# An antibody against a helix-turn-helix protein, swap by swap

A surface that mixes hydrophobic side chains with charged ones poses a chemical problem: a binder has to cover the greasy parts without stripping water from charges that it leaves unpaired. The target here, an HTH hxlR-type domain-containing protein from unclassified Theionarchaea, presented such a surface to an antibody Fv.

Target sequence: MKIQEAFFKMLGSKAAVRILQYLGTEKRVKYRDLQQFVNTHTLNVRIKDLLNHGLIEHHLTREETRREWYELTEKGKKVVELLDKLIETVEY

Starting Fv: VH: QVQLVQSGAEVKKPGASVKVSCKASGYTFTGFYINWVRQAPGQGLEWMGDIEAEDGETQYDKKFQGRVTMTRDTSISTAYMELSRLRSDDTAVYYCARSLTFFGLALGASVWGQGTTVTVSS VL: DIQMTQSPSFLSASVGDRVTITCRASQGIKMDLAWYQQKPEKAPKRLIYAASRLSSGVPSRFSGSGSGTEFTLTISSLQPEDFATYYCQQTYGSTSTFGQGTKLEIK

This is the structural model for those sequences.
Amino acid sequence: MKIQEAFFKMLGSKAAVRILQYLGTEKRVKYRDLQQFVNTHTLNVRIKDLLNHGLIEHHLTREETRREWYELTEKGKKVVELLDKLIETVEY
Amino acid sequence: QVQLVQSGAEVKKPGASVKVSCKASGYTFTGFYINWVRQAPGQGLEWMGDIEAEDGETQYDKKFQGRVTMTRDTSISTAYMELSRLRSDDTAVYYCARSLTFFGLALGASVWGQGTTVTVSS
Amino acid sequence: DIQMTQSPSFLSASVGDRVTITCRASQGIKMDLAWYQQKPEKAPKRLIYAASRLSSGVPSRFSGSGSGTEFTLTISSLQPEDFATYYCQQTYGSTSTFGQGTKLEIK
Repeated sequence: MKIQEAFFKMLGSKAAVRILQYLGTEKRVKYRDLQQFVNTHTLNVRIKDLLNHGLIEHHLTREETRREWYELTEKGKKVVELLDKLIETVEY
Repeated sequence: QVQLVQSGAEVKKPGASVKVSCKASGYTFTGFYINWVRQAPGQGLEWMGDIEAEDGETQYDKKFQGRVTMTRDTSISTAYMELSRLRSDDTAVYYCARSLTFFGLALGASVWGQGTTVTVSS
Repeated sequence: DIQMTQSPSFLSASVGDRVTITCRASQGIKMDLAWYQQKPEKAPKRLIYAASRLSSGVPSRFSGSGSGTEFTLTISSLQPEDFATYYCQQTYGSTSTFGQGTKLEIK
């Protein structure tokens, strides 16, 4: 049960749910926007975890200006929906 | 179904105390916080404090510190708010409201009682 | 102490209008903000939690956004039942604070 246990441990880790819900609303999110939720060390760990679990993806474009951001993957969007349903179930 | 039912209206004189009850049903009482929020006539919502139903730990707004006591009785799924040394400006509707903290996020109050009118007049 | 300031205090709008209400925190509160609707002589009803998440049973015309110190509640197309008073609440601190409220009236 290591993969399922690792996934739920990651969701329960500091700022993981906050970051996911923020990305669920803001679509394109820069690293600096995520720094409001947690210190730099923890943020780097959370971003790595979210990337490794396939919940977020990193985007880079080099047109006129270099742009970097994060978005939810389709799997990440589904996880956010399930988190909303968990909250609904617990509250109602 | 989840429900919070409060005790009935109270009329008090300045200097007295009032104790409002809030009976919970339809959910596991000890899994949530009970908040107390008041609203004076024509005024906005004012958070007074909360209590964690499981362990009885409280947080009070400093405006009420020293005058408010929040308690609960888990055996009957009931929360209480007592306000002492009442003044005429304590005249308000007093609500209890249930809230959840989810993965470190306080979500605000999803379920509210019907309110209890407390009138303080000389 | 975290102060919450809403604007405007009063808002007059017609059915079908897009409406935006703003809430500002005196310090960063991350995304720990809820929005409530209150009709006369009724208890408040939570619309939004965690700044942007819609509560169960709330119509999708309601949306929330923001983080840090600036937050908005948007109603994309006003319905007759949306005329009410709206409150924000910070849920970040060990104690909590409501904004002063915004009364939304039909015109």

All structures and outcomes were computed rather than measured, so every effect on binding is a prediction.

Binder residues are labelled heavy or light, and unlabelled residues belong to the target. Numbering runs sequentially along each chain, not by an antibody scheme. Each variant was compared with the reference, the best design up to that point.

## The loops around R18

The first variant, heavy G104Y + heavy S110A + light M31N + light S94D, was predicted to stabilize the complex and became the reference. Heavy Y104 kept the glycine's backbone hydrogen bond to R18 and added packing against S13 and K14. Heavy A110 touched Y92 as well as E91. Light N31 stayed against F37 but exchanged the methionine's packing on R18 and Q21 for a hydrogen bond to R18, a natural role for an amide oxygen. Light D94 made no lasting contact. The credit could not be divided among the swaps.

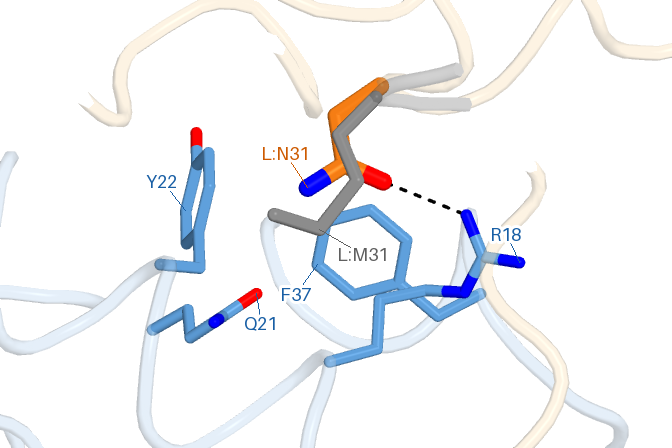
Light M31N near R18, Q21, Y22 and F37, with the old side chain gray, the new one orange and target residues blue. Each close-up shows one of several predicted models, with close polar atoms joined by dashes; the text goes by what most predictions agree on, which may be fewer bonds.

Heavy S99A + light K30V + light S52D + light G93S was predicted to destabilize the complex and was dropped. Light V30 gained contact with R18 but lost the lysine's hydrogen bond to the F37 backbone. Light D52 still hydrogen-bonded to T25, yet brought a negative charge near E26, a plausible source of repulsion. The other swaps did not engage the target.

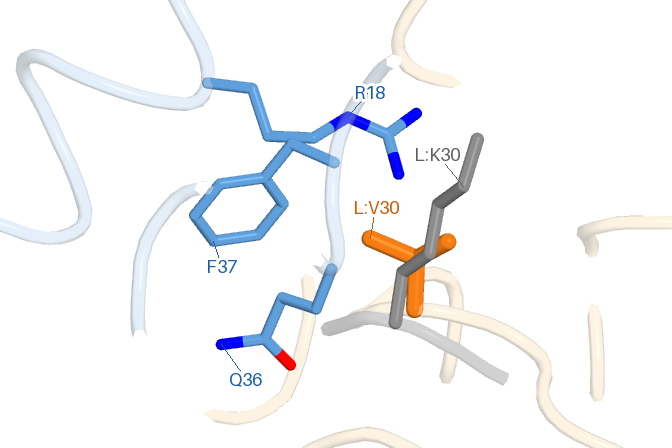
Light K30V beside R18, Q36 and F37.

With heavy T101V + light T91V, the prediction was a more stable complex, and both swaps were kept. Each replaced a hydroxyl with a methyl group at a position lacking steady target contact, while light S56 lost its contact with Y92. The contacts did not explain the gain.

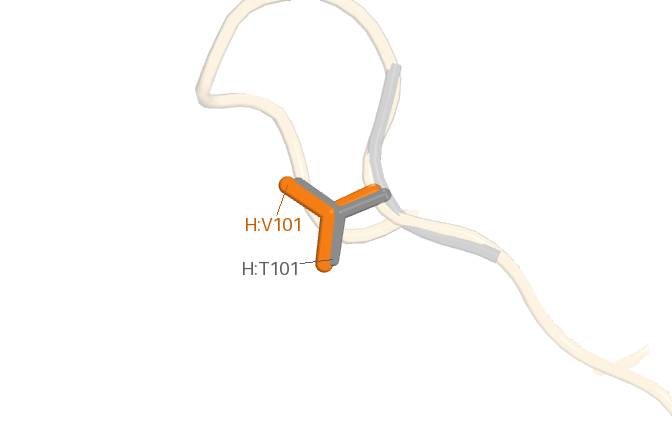
Heavy T101V, with no target residue near enough to be drawn.

Heavy D55N + heavy A106K + light K30I was predicted to stabilize the complex, making it the new reference. Neither heavy swap engaged the target. Light I30 gave up the hydrogen bond to the F37 backbone and lay against R18, Q36 and F37. This broader nonpolar contact may have helped, although the heavy swaps also altered charge and could have contributed.

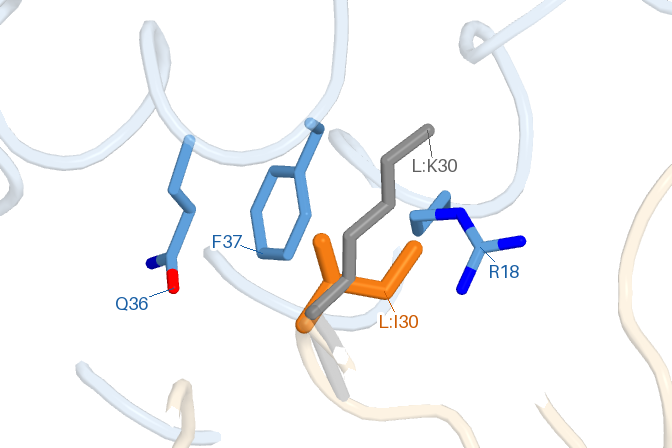
Light K30I beside R18, Q36 and F37.

## Along the target's C-terminal helix

Pairing heavy A110R + light S52N was predicted to destabilize the complex, so the reference stood. Heavy R110 formed a salt bridge with E91 but lost the alanine's contact with Y92, and heavy V111 left Y92 too. Light N52 touched T25 without the serine's hydrogen bond. Since light R46 already paired with E91, a second positive partner may have offered too little to cover those losses.

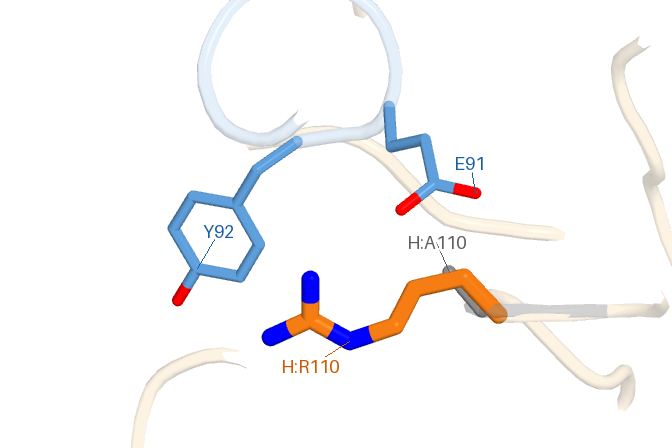
Heavy A110R with E91 and Y92.

Heavy E52D + heavy L100I + heavy L105I left predicted stability about the same and was not adopted. Heavy I100 retained E91 but lost V90, whereas heavy I105 added V17 to the leucine's contact with R18. Heavy position 52 had no steady contact in either form. The packing changes may have cancelled, or each may have mattered little.

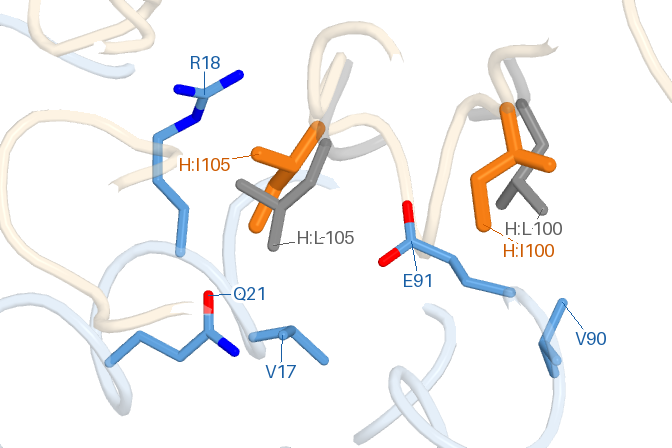
Heavy L105I and heavy L100I among V17, R18, Q21, V90 and E91.

The next variant, heavy F102L + heavy A110H + light R53K, was predicted to destabilize the complex and was set aside. Light K53 preserved the salt bridge with D84 but lost hydrogen bonds to T25 and the Q21 backbone. Arginine's broad guanidinium group can span several partners more readily than lysine's single amine. Heavy L102 touched I87 and V90 where the phenylalanine had covered L86 and I87, and heavy H110 added a hydrogen bond to E91. The lost bonds or the lost ring could have outweighed that addition.

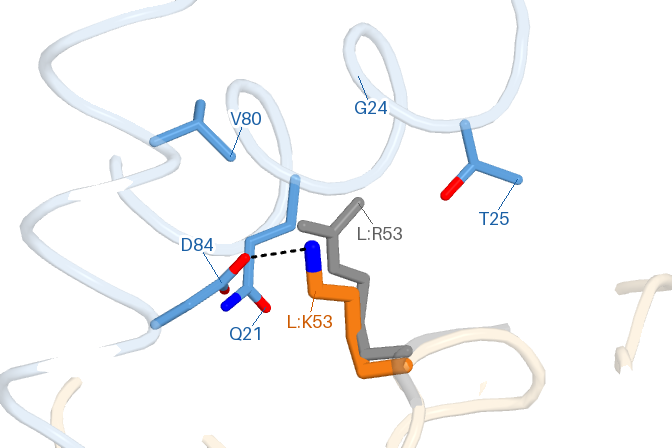
Light R53K with Q21, G24, T25, V80 and D84.

## The CDR-H3 tip and the stretch from L11 to R18

Heavy Y104G + light I30V was predicted to destabilize the complex greatly, leaving the reference in place. Heavy G104 lost S13, K14 and the backbone hydrogen bond to R18, and light V30 no longer reached R18. Glycine had made that bond in the starting design, and valine had reached R18 in the second variant, so these contacts appeared to depend on their surroundings.

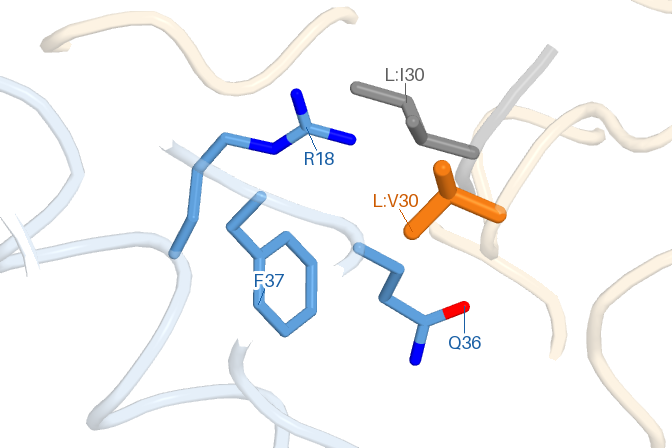
Light I30V beside R18, Q36 and F37.

A less stable complex was predicted for heavy E54D + heavy F103G + heavy L105I, which was not kept. Heavy F103 had covered L11, G12 and V17, while glycine only grazed V17. Heavy I105 again touched V17 and R18, as in the earlier neutral variant, and heavy D54 had no steady contact. The likeliest cause was therefore the uncovered hydrophobic patch.

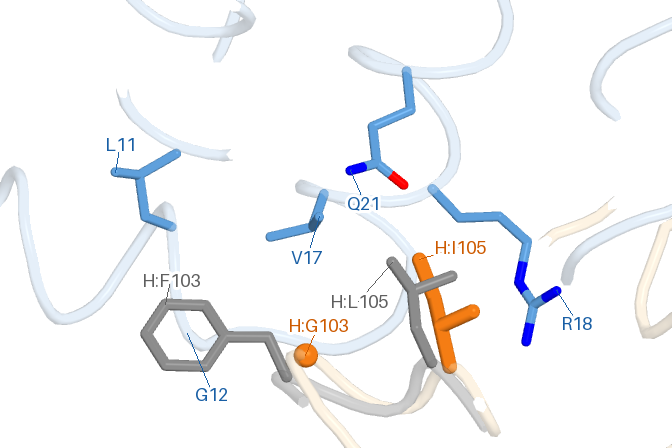
Heavy L105I and heavy F103G near L11, G12, V17, R18 and Q21.

Heavy F103L + heavy A110M + light D32S + light S52L was predicted to destabilize the complex severely and was discarded. Heavy L103 reached V17 but not L11 or G12. Light S32 could not replace the aspartate's salt bridge with R18, and light L52 had no hydroxyl to offer T25. Heavy M110 kept the alanine's contacts. Heavy L105 and light I30 also came away from R18, so the damage was probably shared among several losses.

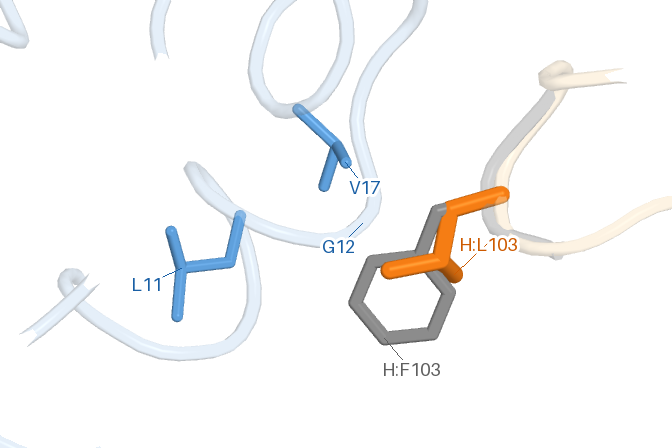
Heavy F103L with L11, G12 and V17.

For heavy F103R + heavy Y104V, the predicted destabilization was large, and the reference held. The variant could not be placed reliably on the target, so its contacts were unknown. It plausibly suffered from putting a charge where a ring had covered L11 and V17, while shortening the side chain that had reached S13 and K14.

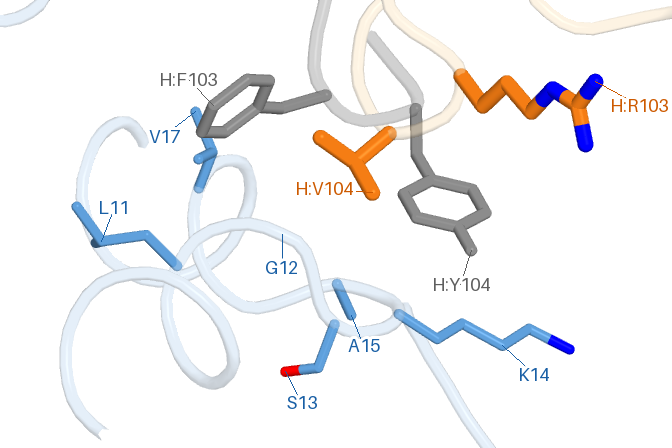
Heavy Y104V and heavy F103R with L11, G12, S13, K14, A15 and V17.

Heavy Y104Q + light S52T was predicted to destabilize the complex and went no further. Heavy Q104 kept the backbone hydrogen bond to R18 and added a bond to the G12 backbone, but no longer rested on S13 and K14. Light T52 preserved the serine's contacts with T25. This suggested that the tyrosine's flat surface was worth more than an extra hydrogen bond, though a cost from threonine could not be excluded.

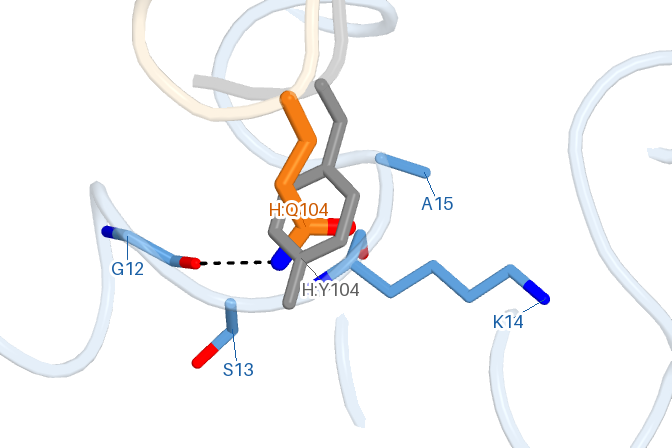
Heavy Y104Q near G12, S13, K14 and A15.

Together, heavy F103W + heavy L107Y + light D32E were predicted to destabilize the complex sharply, and none was retained. No dependable model of the bound variant emerged. All three swaps enlarged residues already touching the target, at the L11 patch, E91 and R18 respectively, so crowding was a possible but unconfirmed explanation.

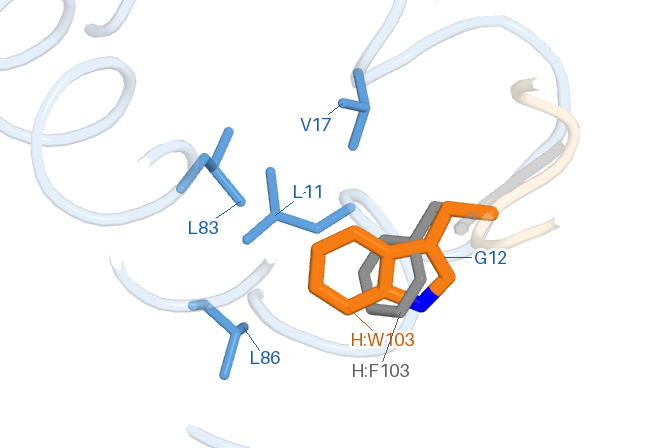
Heavy F103W with L11, G12, V17, L83 and L86.

## Across the site, from E91 to F37

Heavy L107R + light S52I was predicted to destabilize the complex strongly, and the reference stayed. Heavy R107 added a salt bridge to the leucine's contact with E91 and also touched I87. However, light I52 lost the hydrogen bond to T25, light S56 lost its bond to E88, light Y49 left I87 and heavy V111 left Y92. Once more, an added charge pair at E91 came with losses elsewhere.

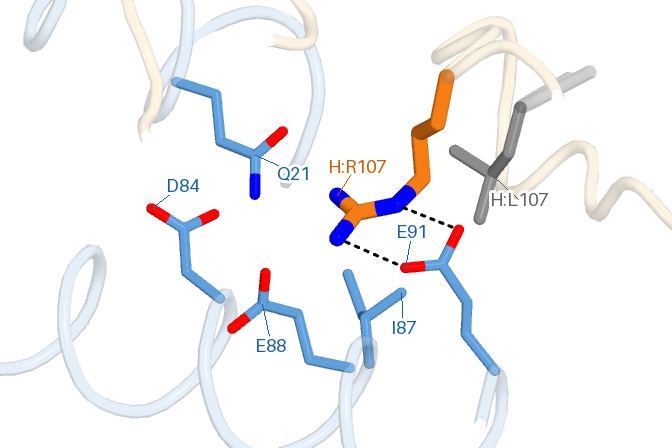
Heavy L107R among Q21, D84, I87, E88 and E91.

A much less stable complex was predicted for heavy F103L + heavy Y104G + light I30V, which was also dropped. Heavy L103 retained only V17, heavy G104 lost S13 and K14 and scarcely met R18, and light V30 kept Q36 and F37 but not R18. The latter two swaps had already fared very poorly as a pair, so the leucine's share remained unclear.

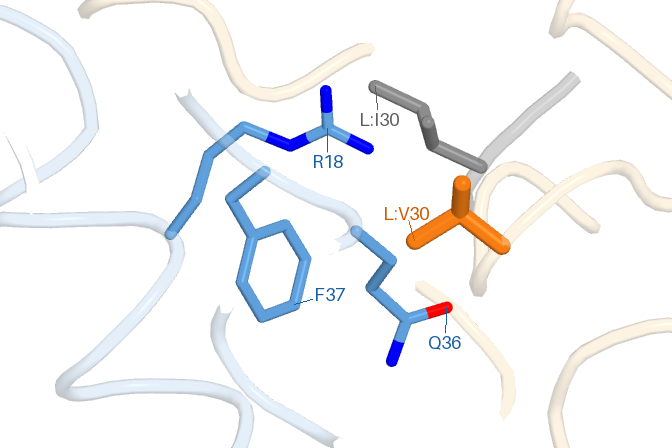
Light I30V shown with R18, Q36 and F37.

## The interface as a whole

The best design was the fourth variant, predicted to form a far more stable complex than the start. It carried heavy D55N + heavy T101V + heavy G104Y + heavy A106K + heavy S110A, along with light K30I + light M31N + light T91V + light S94D.

Final Fv: VH: QVQLVQSGAEVKKPGASVKVSCKASGYTFTGFYINWVRQAPGQGLEWMGDIEAENGETQYDKKFQGRVTMTRDTSISTAYMELSRLRSDDTAVYYCARSLVFFYLKLGAAVWGQGTTVTVSS VL: DIQMTQSPSFLSASVGDRVTITCRASQGIINDLAWYQQKPEKAPKRLIYAASRLSSGVPSRFSGSGSGTEFTLTISSLQPEDFATYYCQQVYGDTSTFGQGTKLEIK

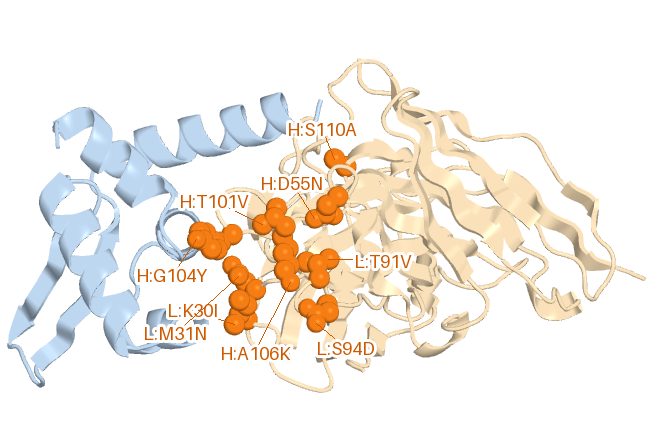
The whole final complex, with the target pale blue, the binder pale orange and side chains that differ from the start as orange spheres.

Because swaps always came in groups, preferences at single positions remained inferences. The predictions favored an aromatic CDR-H3, with heavy F103 over L11, G12 and V17, heavy Y104 against S13 and K14, and heavy F102 on L86 and I87. Around R18, they favored a mixed set of partners: a carboxylate at light D32, an amide at light N31 and a branched nonpolar side chain at light I30. Elsewhere they favored the small hydroxyl side chain of light S52 at T25, light R53 linking Q21, T25 and D84, and a compact heavy A110 beside E91 and Y92.

The predictions argued against shrinking, enlarging or charging heavy F103, removing the ring of heavy Y104, replacing light D32 or light S52, and adding arginines near E91. A new salt bridge or hydrogen bond was no guarantee of a predicted gain when existing contacts were lost along with it.